A Loop and Two Helices Against HpnM: Reading a Modelled Interface

One histidine gave this site its character. It sat at the very end of a target helix, where the chain turned into a loop, with an asparagine and a tyrosine just before it and a phenylalanine and an aspartate just after. Grease, polarity and negative charge thus lay within a few residues of each other.

The target was HpnM, the hopanoid biosynthesis associated membrane protein from Acidithiobacillus, in a sequence that may cover only one domain. The binder was a minibinder of 66 residues. Computed interface scores, not measured affinities, decided every outcome here, and the structures were modelled too.

Target sequence: MIVRERYIKVIILTATCGLISLGSAGAWAAGLATQTSALSTNQVSTPEQVISDLNTALIQSMRTGPSGTYEQRFHILYPVIRSAFNFPLISQMTLGSGWNSLNISQQNQFVQVLTKYSAANYASHFDHYAGQKFTLSPPKMAAGGDVIITSVLISHDGAKNQFAYILRKSDGQWQILNVSTDGVSNMAIEKSEFTGALKKVGFDTLMEQLKAHTANLAQSHT
Starting binder: MTLREELEELLKKYVKEGHITEEQMDSILEISKDPEMDKQVEAFLKAAKTKNHKFLLSPFFFFIIS

Computed backbone of the complex, before any changes:
């Protein structure tokens, strides 16, 4: 059985604007944004609730089904992922000392580009529902007050994929700093790739490469 | 067989089976040259014995720039 991962150019800015420009679409888009804002503003979500909300969005993305588009999945996932992950801190960690070589405009650009890239990855991979279920472990405390939540995706055929999340409380909110997929750390891979690329090709080329890869992720689901 | 040799053998299998391209394999192998990646490569190889490729490859697809 061959799983195809197709990538499409990121169109989120255009697609979001197009959805909102329709008066009736504004109601359901506003409802989604309102629920996300209510979670983030009314009450501190627990680490478990952050991961549960992410898993709910991942299932919703998969449930768009064969008739759904990458743009629909990205629209579902982007606000949840942007809220659940601490992309400013992730950006600092993945660029290491290179972060301090950037001016504020470059730092903001990297955060924005990385956020869209990450959401595109999820939208491209969580694209088909066939009865998958998520488990959620109790939180495990780590040094320094960080929390580890493990979630297992159980596919209909019995296949299992483990996602281990490290969360940190920042400004009163628990946010994800790292995902390990079946023991492989996303942070470790990103740090190696981005610090190397920053040195080898510089910031502007790194941004173009990330944007190009994001666009390729969008194209894989035509 | 070294860690990298095991990785390369597995990735060649994935290319043959159509799960990744040769360009994607080359990108993963290039990242794996960093000794600090040894833990990640070990985890990947261990998981590959029992897991399907869709999400097992996802850290490399999600975060690798070619």
């Amino acid at each position: 059985m061959i799983v195809r991962e197709r990538y499409i150019k990121v169109i989120i800015l255009t697609a979001t604007c197009g959805l909102i420009s329709l008066g009736s679409a504004g109601a359901w888009a506003a409802g989604l944004a309102t629920q996300t804002s209510a979670l983030s503003t009314n009450q501190v979500s627990t680490p478990e609730q952050v991961i549960s909300d992410l898993n709910t969005a991942l299932i919703q993305s998969m449930r768009t089904g064969p008739s759904g588009t990458y743009e629909q999945r990205f629209h579902i996932l982007y606000p949840v992922i942007r809220s659940a992950f601490n992309f400013p801190l992730i950006s600092q960690m993945t660029l290491g000392s290179g972060w301090n070589s950037l001016n504020i405009s470059q730092q903001n650009q990297f955060v924005q580009v990385l956020t869209k890239y990450s959401a595109a990855n999820y939208a491209s991979h969580f694209d088909h529902y066939a009865g998958q279920k998520f488990t959620l472990s109790p939180p495990k405390m780590a040094a320094g007050g960080d929390v580890i939540i493990t979630s297992v995706l159980i596919s209909h055929d019995g296949a299992k994929n483990q996602f281990a999340y490290i969360l940190r409380k920042s400004d009163g909110q628990w946010q994800i700093l790292n995902v390990s997929t079946d023991g492989v750390s996303n942070m470790a891979i990103e740090k190696s790739e981005f610090t190397g690329a920053l040195k080898k090709v510089g910031f502007d080329t790194l941004m173009e490469q990330l944007k190009a890869h994001t666009a390729n992720l969008a194209q894989s689901h035509t | 067989m070294t860690l990298r040799e095991e990785l390369e053998e597995l990735l060649k299998k994935y290319v043959k089976e159509g799960h990744i391209t040769e360009e994607q394999m080359d990108s993963i192998l290039e990242i794996s040259k960093d000794p600090e990646m040894d833990k990640q490569v070990e985890a990947f190889l261990k998981a590959a014995k029992t897991k399907n490729h869709k999400f097992l490859l996802s850290p490399f697809f999600f975060f690798i720039i070619s």

The histidine was the target's His125. In the starting model, the binder's Ser58 packed on it and Lys54 hydrogen-bonded to its backbone. Lys54 also formed a salt bridge with the target's Asp127, while Phe55 sat among Phe126, Leu153, Asn161 and Phe163. Helix 3 of the binder lay against the target's Gly183, Ser185, Ala188 and Ile189, and the binder's tail ran on toward His213. This design was the first template.

1. The first mutant carried F62H, in the binder's C-terminal loop. It scored level with the template, which stayed in place. Phe62 had packed on the target's Asn121, and its backbone had hydrogen-bonded to Tyr117. His62 kept that backbone bond but packed on Tyr117 and Glu190 as the pose shifted. Elsewhere, the binder's Ile65 lost Phe194 and Leu210. Histidine was still an aromatic ring, though a more polar one, which may be why the change cost so little.

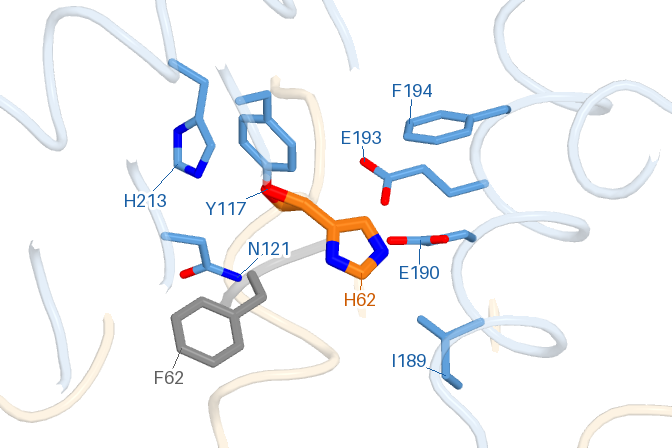
Close-up of F62H, with the old side chain in gray, the new one in orange and target residues, including Tyr117, Asn121 and Glu190, in blue. Dashes in these pictures mark polar contacts in a single prediction; a bond that most other predictions lack is treated as absent in the text.

2. The next replacement was S58H, in the same loop. This mutant also scored level with the template, so Ser58 was retained. The serine had packed on the target's His125; the histidine packed on Asn121 and Tyr122 instead. The larger side chain probably reached new neighbors only by giving up the old one, leaving little net change.

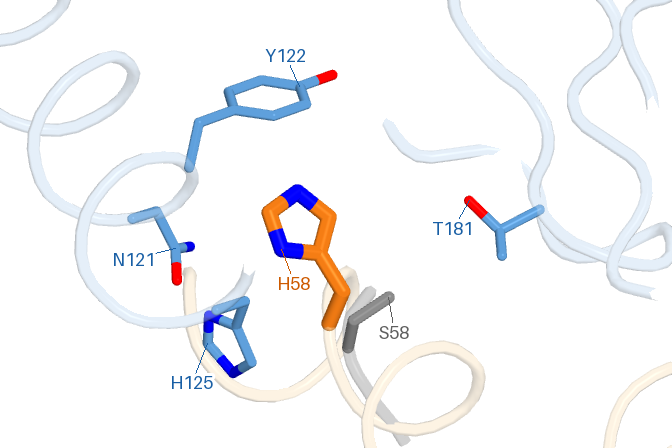
Close-up of S58H, with the target's Asn121, Tyr122, His125 and Thr181.

3. Two loop replacements came together, K51E and F55E. The mutant scored far below the template and was dropped. Lys51 had hydrogen-bonded to the backbone of the target's Lys160 and packed on Asp182, while Phe55 had filled the pocket formed by Phe126, Leu153, Asn161 and Phe163. With both glutamates in place, the model no longer settled on a trustworthy arrangement. Negative charge was a likely misfit both beside an aspartate and in a largely greasy pocket, but the pair could not be separated.

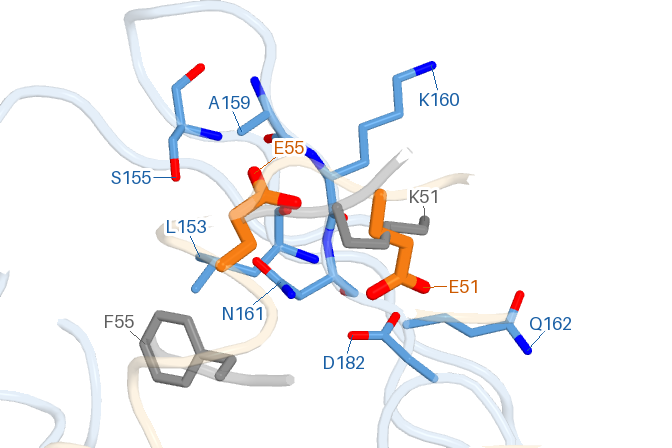
Close-up of K51E and F55E, the variant laid onto the earlier design's pose, with the target's Leu153, Lys160, Asn161 and Asp182.

4. This mutant paired Q40D, in helix 3, with P59Y, in the loop. It scored far below the template, which was kept. Gln40 had hydrogen-bonded to the backbone of the target's Ser185 and packed on Ala188 and Ile189; Pro59 had packed on Thr181 and Val184. Neither new residue could be placed reliably. Aspartate, shorter than glutamine and charged, may have been a poor stand-in at position 40, though tyrosine could equally have been to blame.

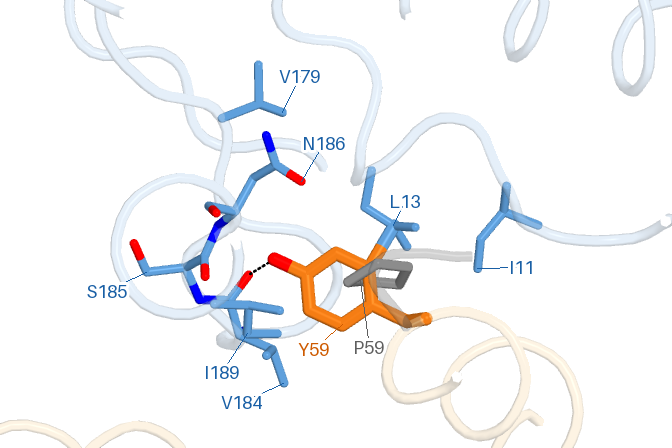
Close-up of P59Y, with the target's Val184, Ser185, Asn186 and Ile189.

5. Next came F44V, in helix 3, together with S58G, in the loop. The mutant scored below the template, so neither was adopted. Phe44 had made only marginal contact with the target's Val184, and Val44 packed on it properly. Gly58, however, kept little of the serine's contact with His125, and the binder's Ile65 lost Phe194 and Gln209. Having no side chain, glycine had little to offer His125, which may have outweighed the gain at Val184.

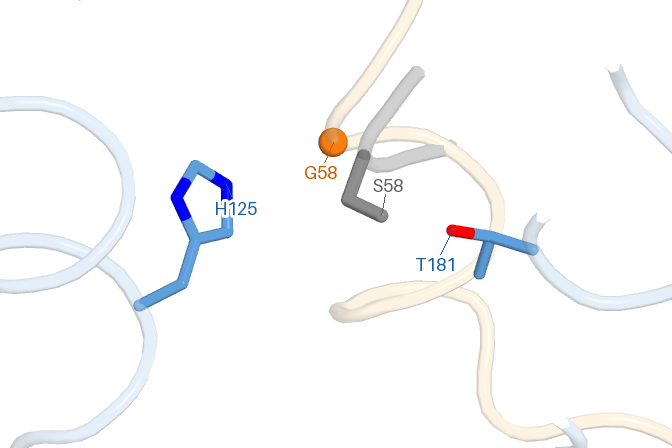
Close-up of S58G, with the target's His125 and Thr181.

6. Here A43R, in helix 3, was combined with K51L, in the loop. The score fell far below the template's, and the design was set aside. Ala43 had packed on the target's Gly183, and Lys51 had reached the backbone of Lys160 while packing on Asp182. Neither replacement had a dependable position in the new model. Leucine could supply neither a hydrogen bond nor a positive charge at position 51, a plausible part of the loss, but the large arginine arrived at the same time.

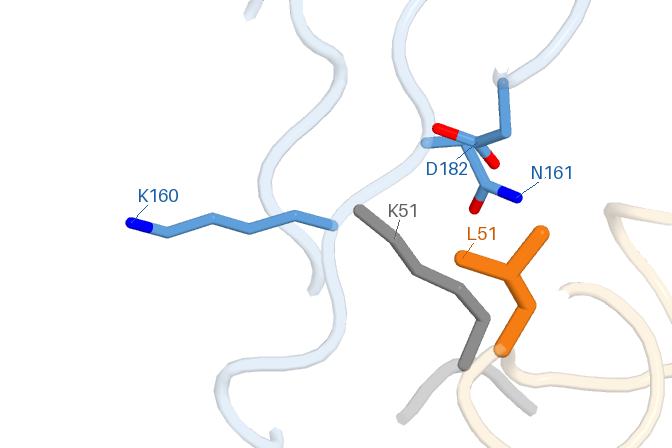
Close-up of K51L, with the target's Lys160, Asn161 and Asp182.

7. A43V was made alone. The mutant scored far below the template, and Ala43 remained. The alanine had packed on the target's Gly183 from helix 3; with valine, the model lost its confidence in how the two proteins met. Valine is bulkier right beside the backbone, and that may have been hard to fit where the helix ran close to the target.

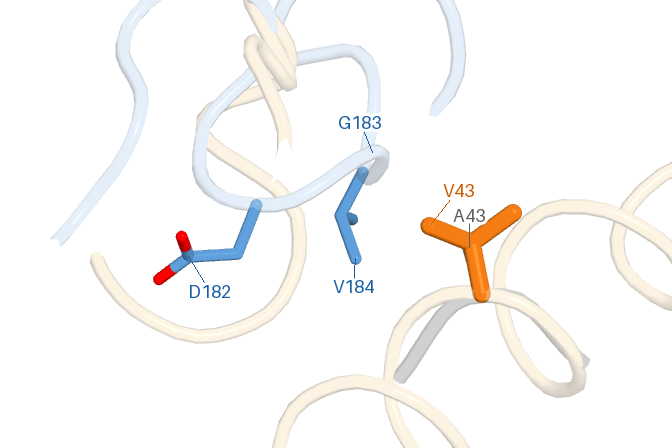
Close-up of A43V, the variant laid onto the earlier design's pose, with the target's Asp182, Gly183 and Val184.

8. The replacements were M37L, in helix 3, and F61Q, in the loop. This mutant scored above the template and took its place. Leu37 packed on the target's Ala188, Ile189 and Ser192, just as Met37 had, and the backbone of residue 61 still hydrogen-bonded to His213. The pose shifted, the binder's Asp34 gained a hydrogen bond to Ser192, and Ile65 lost Phe194. Those contacts did not clearly explain the improvement, nor did they show which replacement mattered.

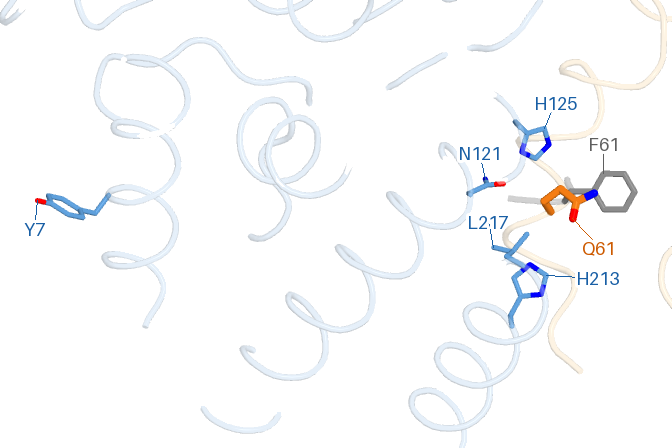
Close-up of F61Q, with the target's Tyr7, Asn121, His125, His213 and Leu217.

9. With Leu37 and Gln61 now in the template, I65P was made near the end of the tail. The mutant scored level with the template, and Ile65 stayed. The isoleucine had packed on the target's Gln209, while the proline had no lasting contact with the target. A side chain resting on one polar neighbor probably contributed little to the predicted binding.

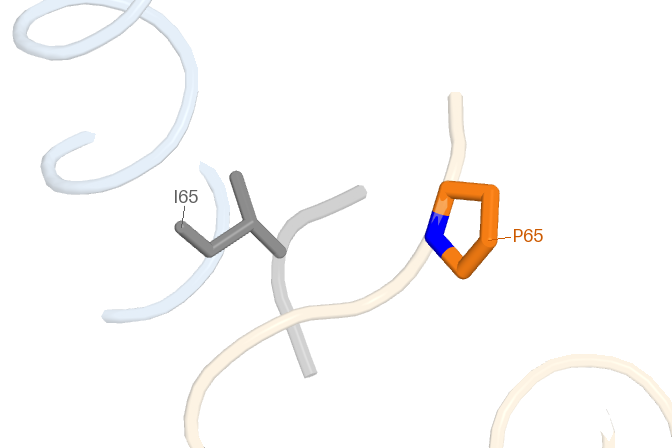
Close-up of I65P, the old binder laid onto the new pose, with no target residue close enough to be drawn.

10. Q40F returned to helix 3. It scored below the template and was not carried forward. Gln40 had hydrogen-bonded to the backbone of the target's Ser185 and packed on Ser185, Ala188 and Ile189. Phe40 kept Ser185 and Ala188 and added Ile11 and Val184, but lost Ile189 and the hydrogen bond. The pose also shifted, bringing the binder's Lys54 onto His125 and Leu56 onto Asp182. Phenylalanine's side chain could not replace the lost hydrogen bond, a likely reason the added grease did not pay.

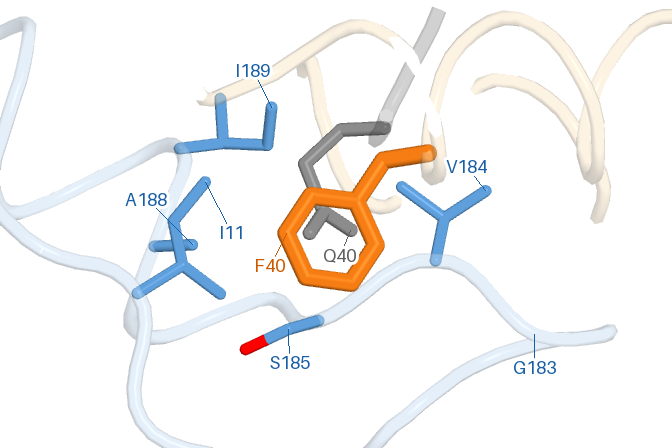
Close-up of Q40F, with the target's Ile11, Val184, Ser185, Ala188 and Ile189.

11. A43L, in helix 3, was joined by F62W, in the loop. The pair scored level with the template, which did not change. Leu43 only grazed the target's Gly183 and Val184. Trp62 kept the backbone hydrogen bond to Tyr117 and the packing on it, but exchanged Glu190 for Asn186. The binder's Gln61 gained a hydrogen bond to His125. Leucine is larger than valine, yet this mutant held up, so size alone was unlikely to explain the A43V result; leucine's branch lies farther from the backbone.

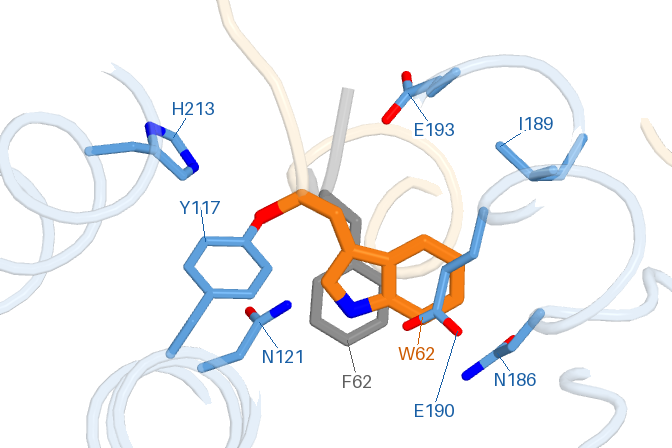
Close-up of F62W, with the target's Tyr117, Asn186, Glu190 and His213.

12. L37G, in helix 3, was made with S66D, at the binder's final residue. The mutant scored far below the template and was discarded. Leu37 had packed on the target's Ala188, Ile189 and Ser192, whereas Ser66 had only skimmed Asn216. No reliable placement survived. Glycine removed a whole greasy side chain from the helix, the likelier source of trouble, although the aspartate was never tested alone.

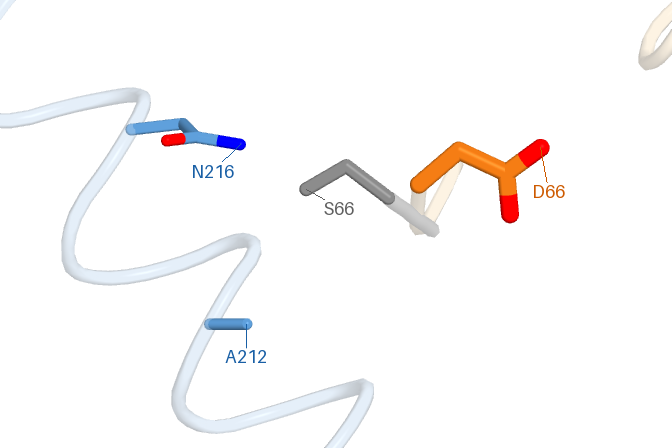
Close-up of S66D, the variant laid onto the earlier design's pose, with the target's Ala212 and Asn216.

13. Two loop residues changed at once, through K51H and F62M. This mutant scored below the template, so Lys51 and Phe62 were kept. His51 retained the hydrogen bond to the backbone of the target's Lys160 and the packing on Asp182, but not the lysine's salt bridge to that aspartate. Met62 kept its predecessor's contacts with Tyr117 and Glu190. Histidine carries positive charge less dependably than lysine, which could account for some of the drop; the loss of an aromatic ring at 62 could account for some as well.

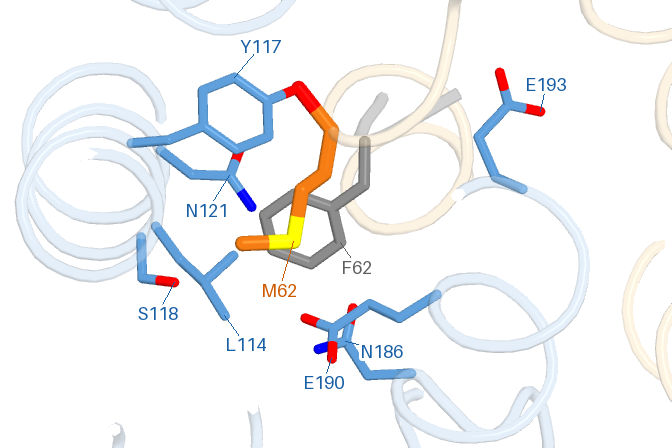
Close-up of F62M, with the target's Tyr117, Asn186, Glu190 and Glu193.

14. F55V tested the pocket residue by itself. It scored below the template, and the phenylalanine stayed. Phe55 had packed on the target's His125, Phe126, Leu153, Asn161 and Phe163; Val55 held only Asn161. As the pose shifted, the binder's Lys54 lost its salt bridge with Asp127, and Ser58 lost His125. Valine was greasy too, but probably too small to fill a space that had held an aromatic ring.

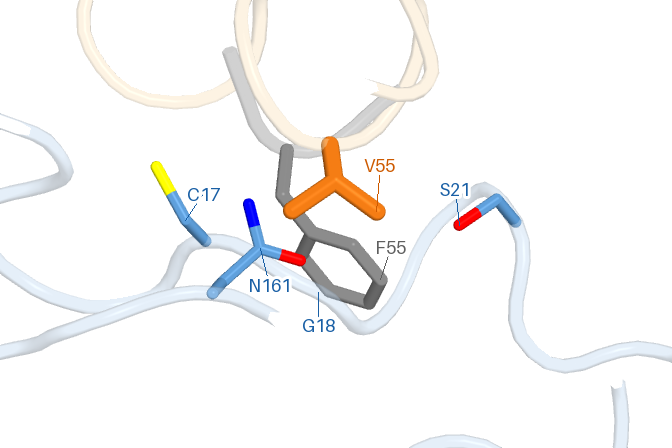
Close-up of F55V, the old binder laid onto the new pose, with the target's Cys17, Gly18, Ser21 and Asn161.

15. S58F was a single replacement in the loop. The mutant scored above the template and became the new one. Ser58 had packed only on the target's His125. Phe58 kept that residue, added Asn121 and Tyr122, and formed a backbone hydrogen bond to Asn121. The binder's Leu56 also gained Asp182, and Ile65 gained Ala197. Unlike His58, the phenylalanine reached its new neighbors without leaving His125, and its greasy ring probably suited the aromatic surroundings.

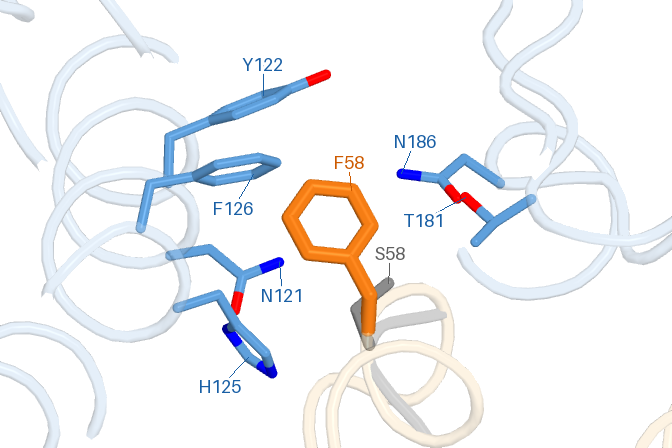
Close-up of S58F, with the target's Asn121, Tyr122, His125 and Phe126.

16. Phe58 was now part of the template when I64V was made in the tail. The score came out level, and Ile64 was retained. The backbone hydrogen bond of residue 64 moved from the target's Gln209 to Glu193, while Val64 packed on Gln209. The binder's Glu30 gained a salt bridge with Lys200, but Lys54 lost its hydrogen bond to the backbone of His125. Isoleucine and valine are close chemical relatives, which fits the small effect.

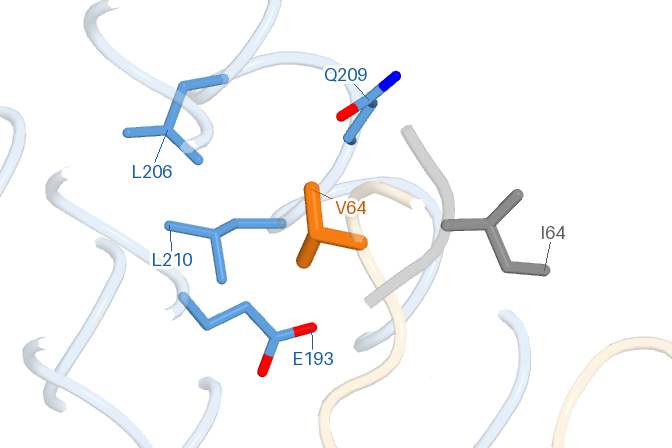
Close-up of I64V, with the target's Glu193, Leu206, Gln209 and Leu210.

17. L56I and F63Q, both in the loop, were made together. The mutant scored above the template and replaced it. Ile56 packed on the target's Asp182 as Leu56 had. Phe63 had packed on Leu210, whereas Gln63 hydrogen-bonded to Glu193. The binder's Ile31 gained Ser192, and Phe62 gained Glu193 and Gln209. In return, Phe58 lost its backbone bond to Asn121, and Gln61 lost its backbone bonds to Tyr117 and His213. A polar side chain probably suited Glu193 better than a phenyl ring, but the two replacements were not separated.

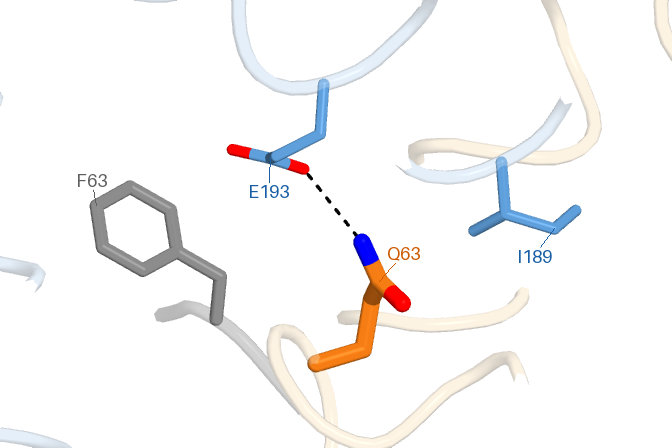
Close-up of F63Q, the old binder laid onto the new pose, with the target's Ile189 and Glu193.

That mutant was the overall best. It combined M37L, L56I, S58F, F61Q and F63Q, and scored far above the starting design.

Final binder: MTLREELEELLKKYVKEGHITEEQMDSILEISKDPELDKQVEAFLKAAKTKNHKFILFPFQFQIIS

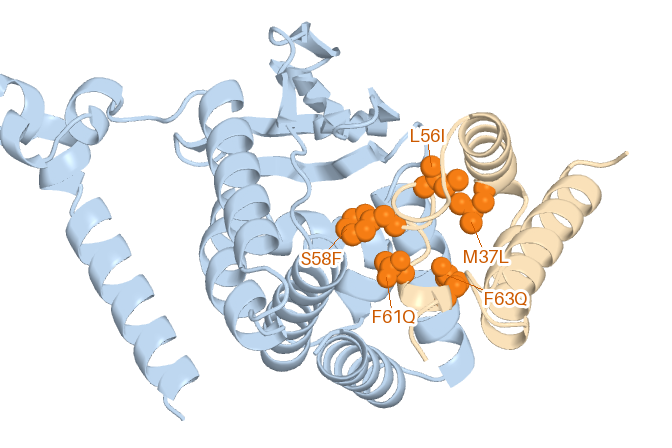
The whole final complex, with the target in pale blue, the binder in pale orange and the side chains that differ from the start as orange spheres.

What did this target want from a binder? Around His125, the predictions favored large aromatic side chains. Phe55 filled the pocket of Phe126, Leu153, Asn161 and Phe163, and valine fell short there. At 58, phenylalanine did better than serine, while histidine merely matched it. Position 62 tolerated histidine, and tryptophan beside A43L; methionine appeared only in a losing pair, so its own effect stayed unclear.

Near the target's Asp182, the predictions favored lysine at 51. Glutamate, leucine and histidine all accompanied losses, though always with a second replacement. Lys54 similarly faced Asp127, but was never changed.

On helix 3, Gln40 was favored for its hydrogen bond to Ser185's backbone and its packing on Ala188 and Ile189; phenylalanine alone lowered the score. Position 43 called for alanine facing Gly183. Valine was to be avoided, arginine remained suspect, and leucine passed in a level pair. Leucine at 37 belonged to a winning pair, and glycine there to a badly losing one.

In the tail, Gln61 and Gln63 came in with winning pairs, and in the final model they hydrogen-bonded to His125 and Glu193, so polar side chains looked promising there. Positions 64 and 65 were forgiving of the single changes tried. Overall, the predictions favored aromatic bulk around His125, positive charge near the aspartates and a close-fitting helix 3, and they warned against negative charge at 51 and 55, with the doubt that those two were only tried together.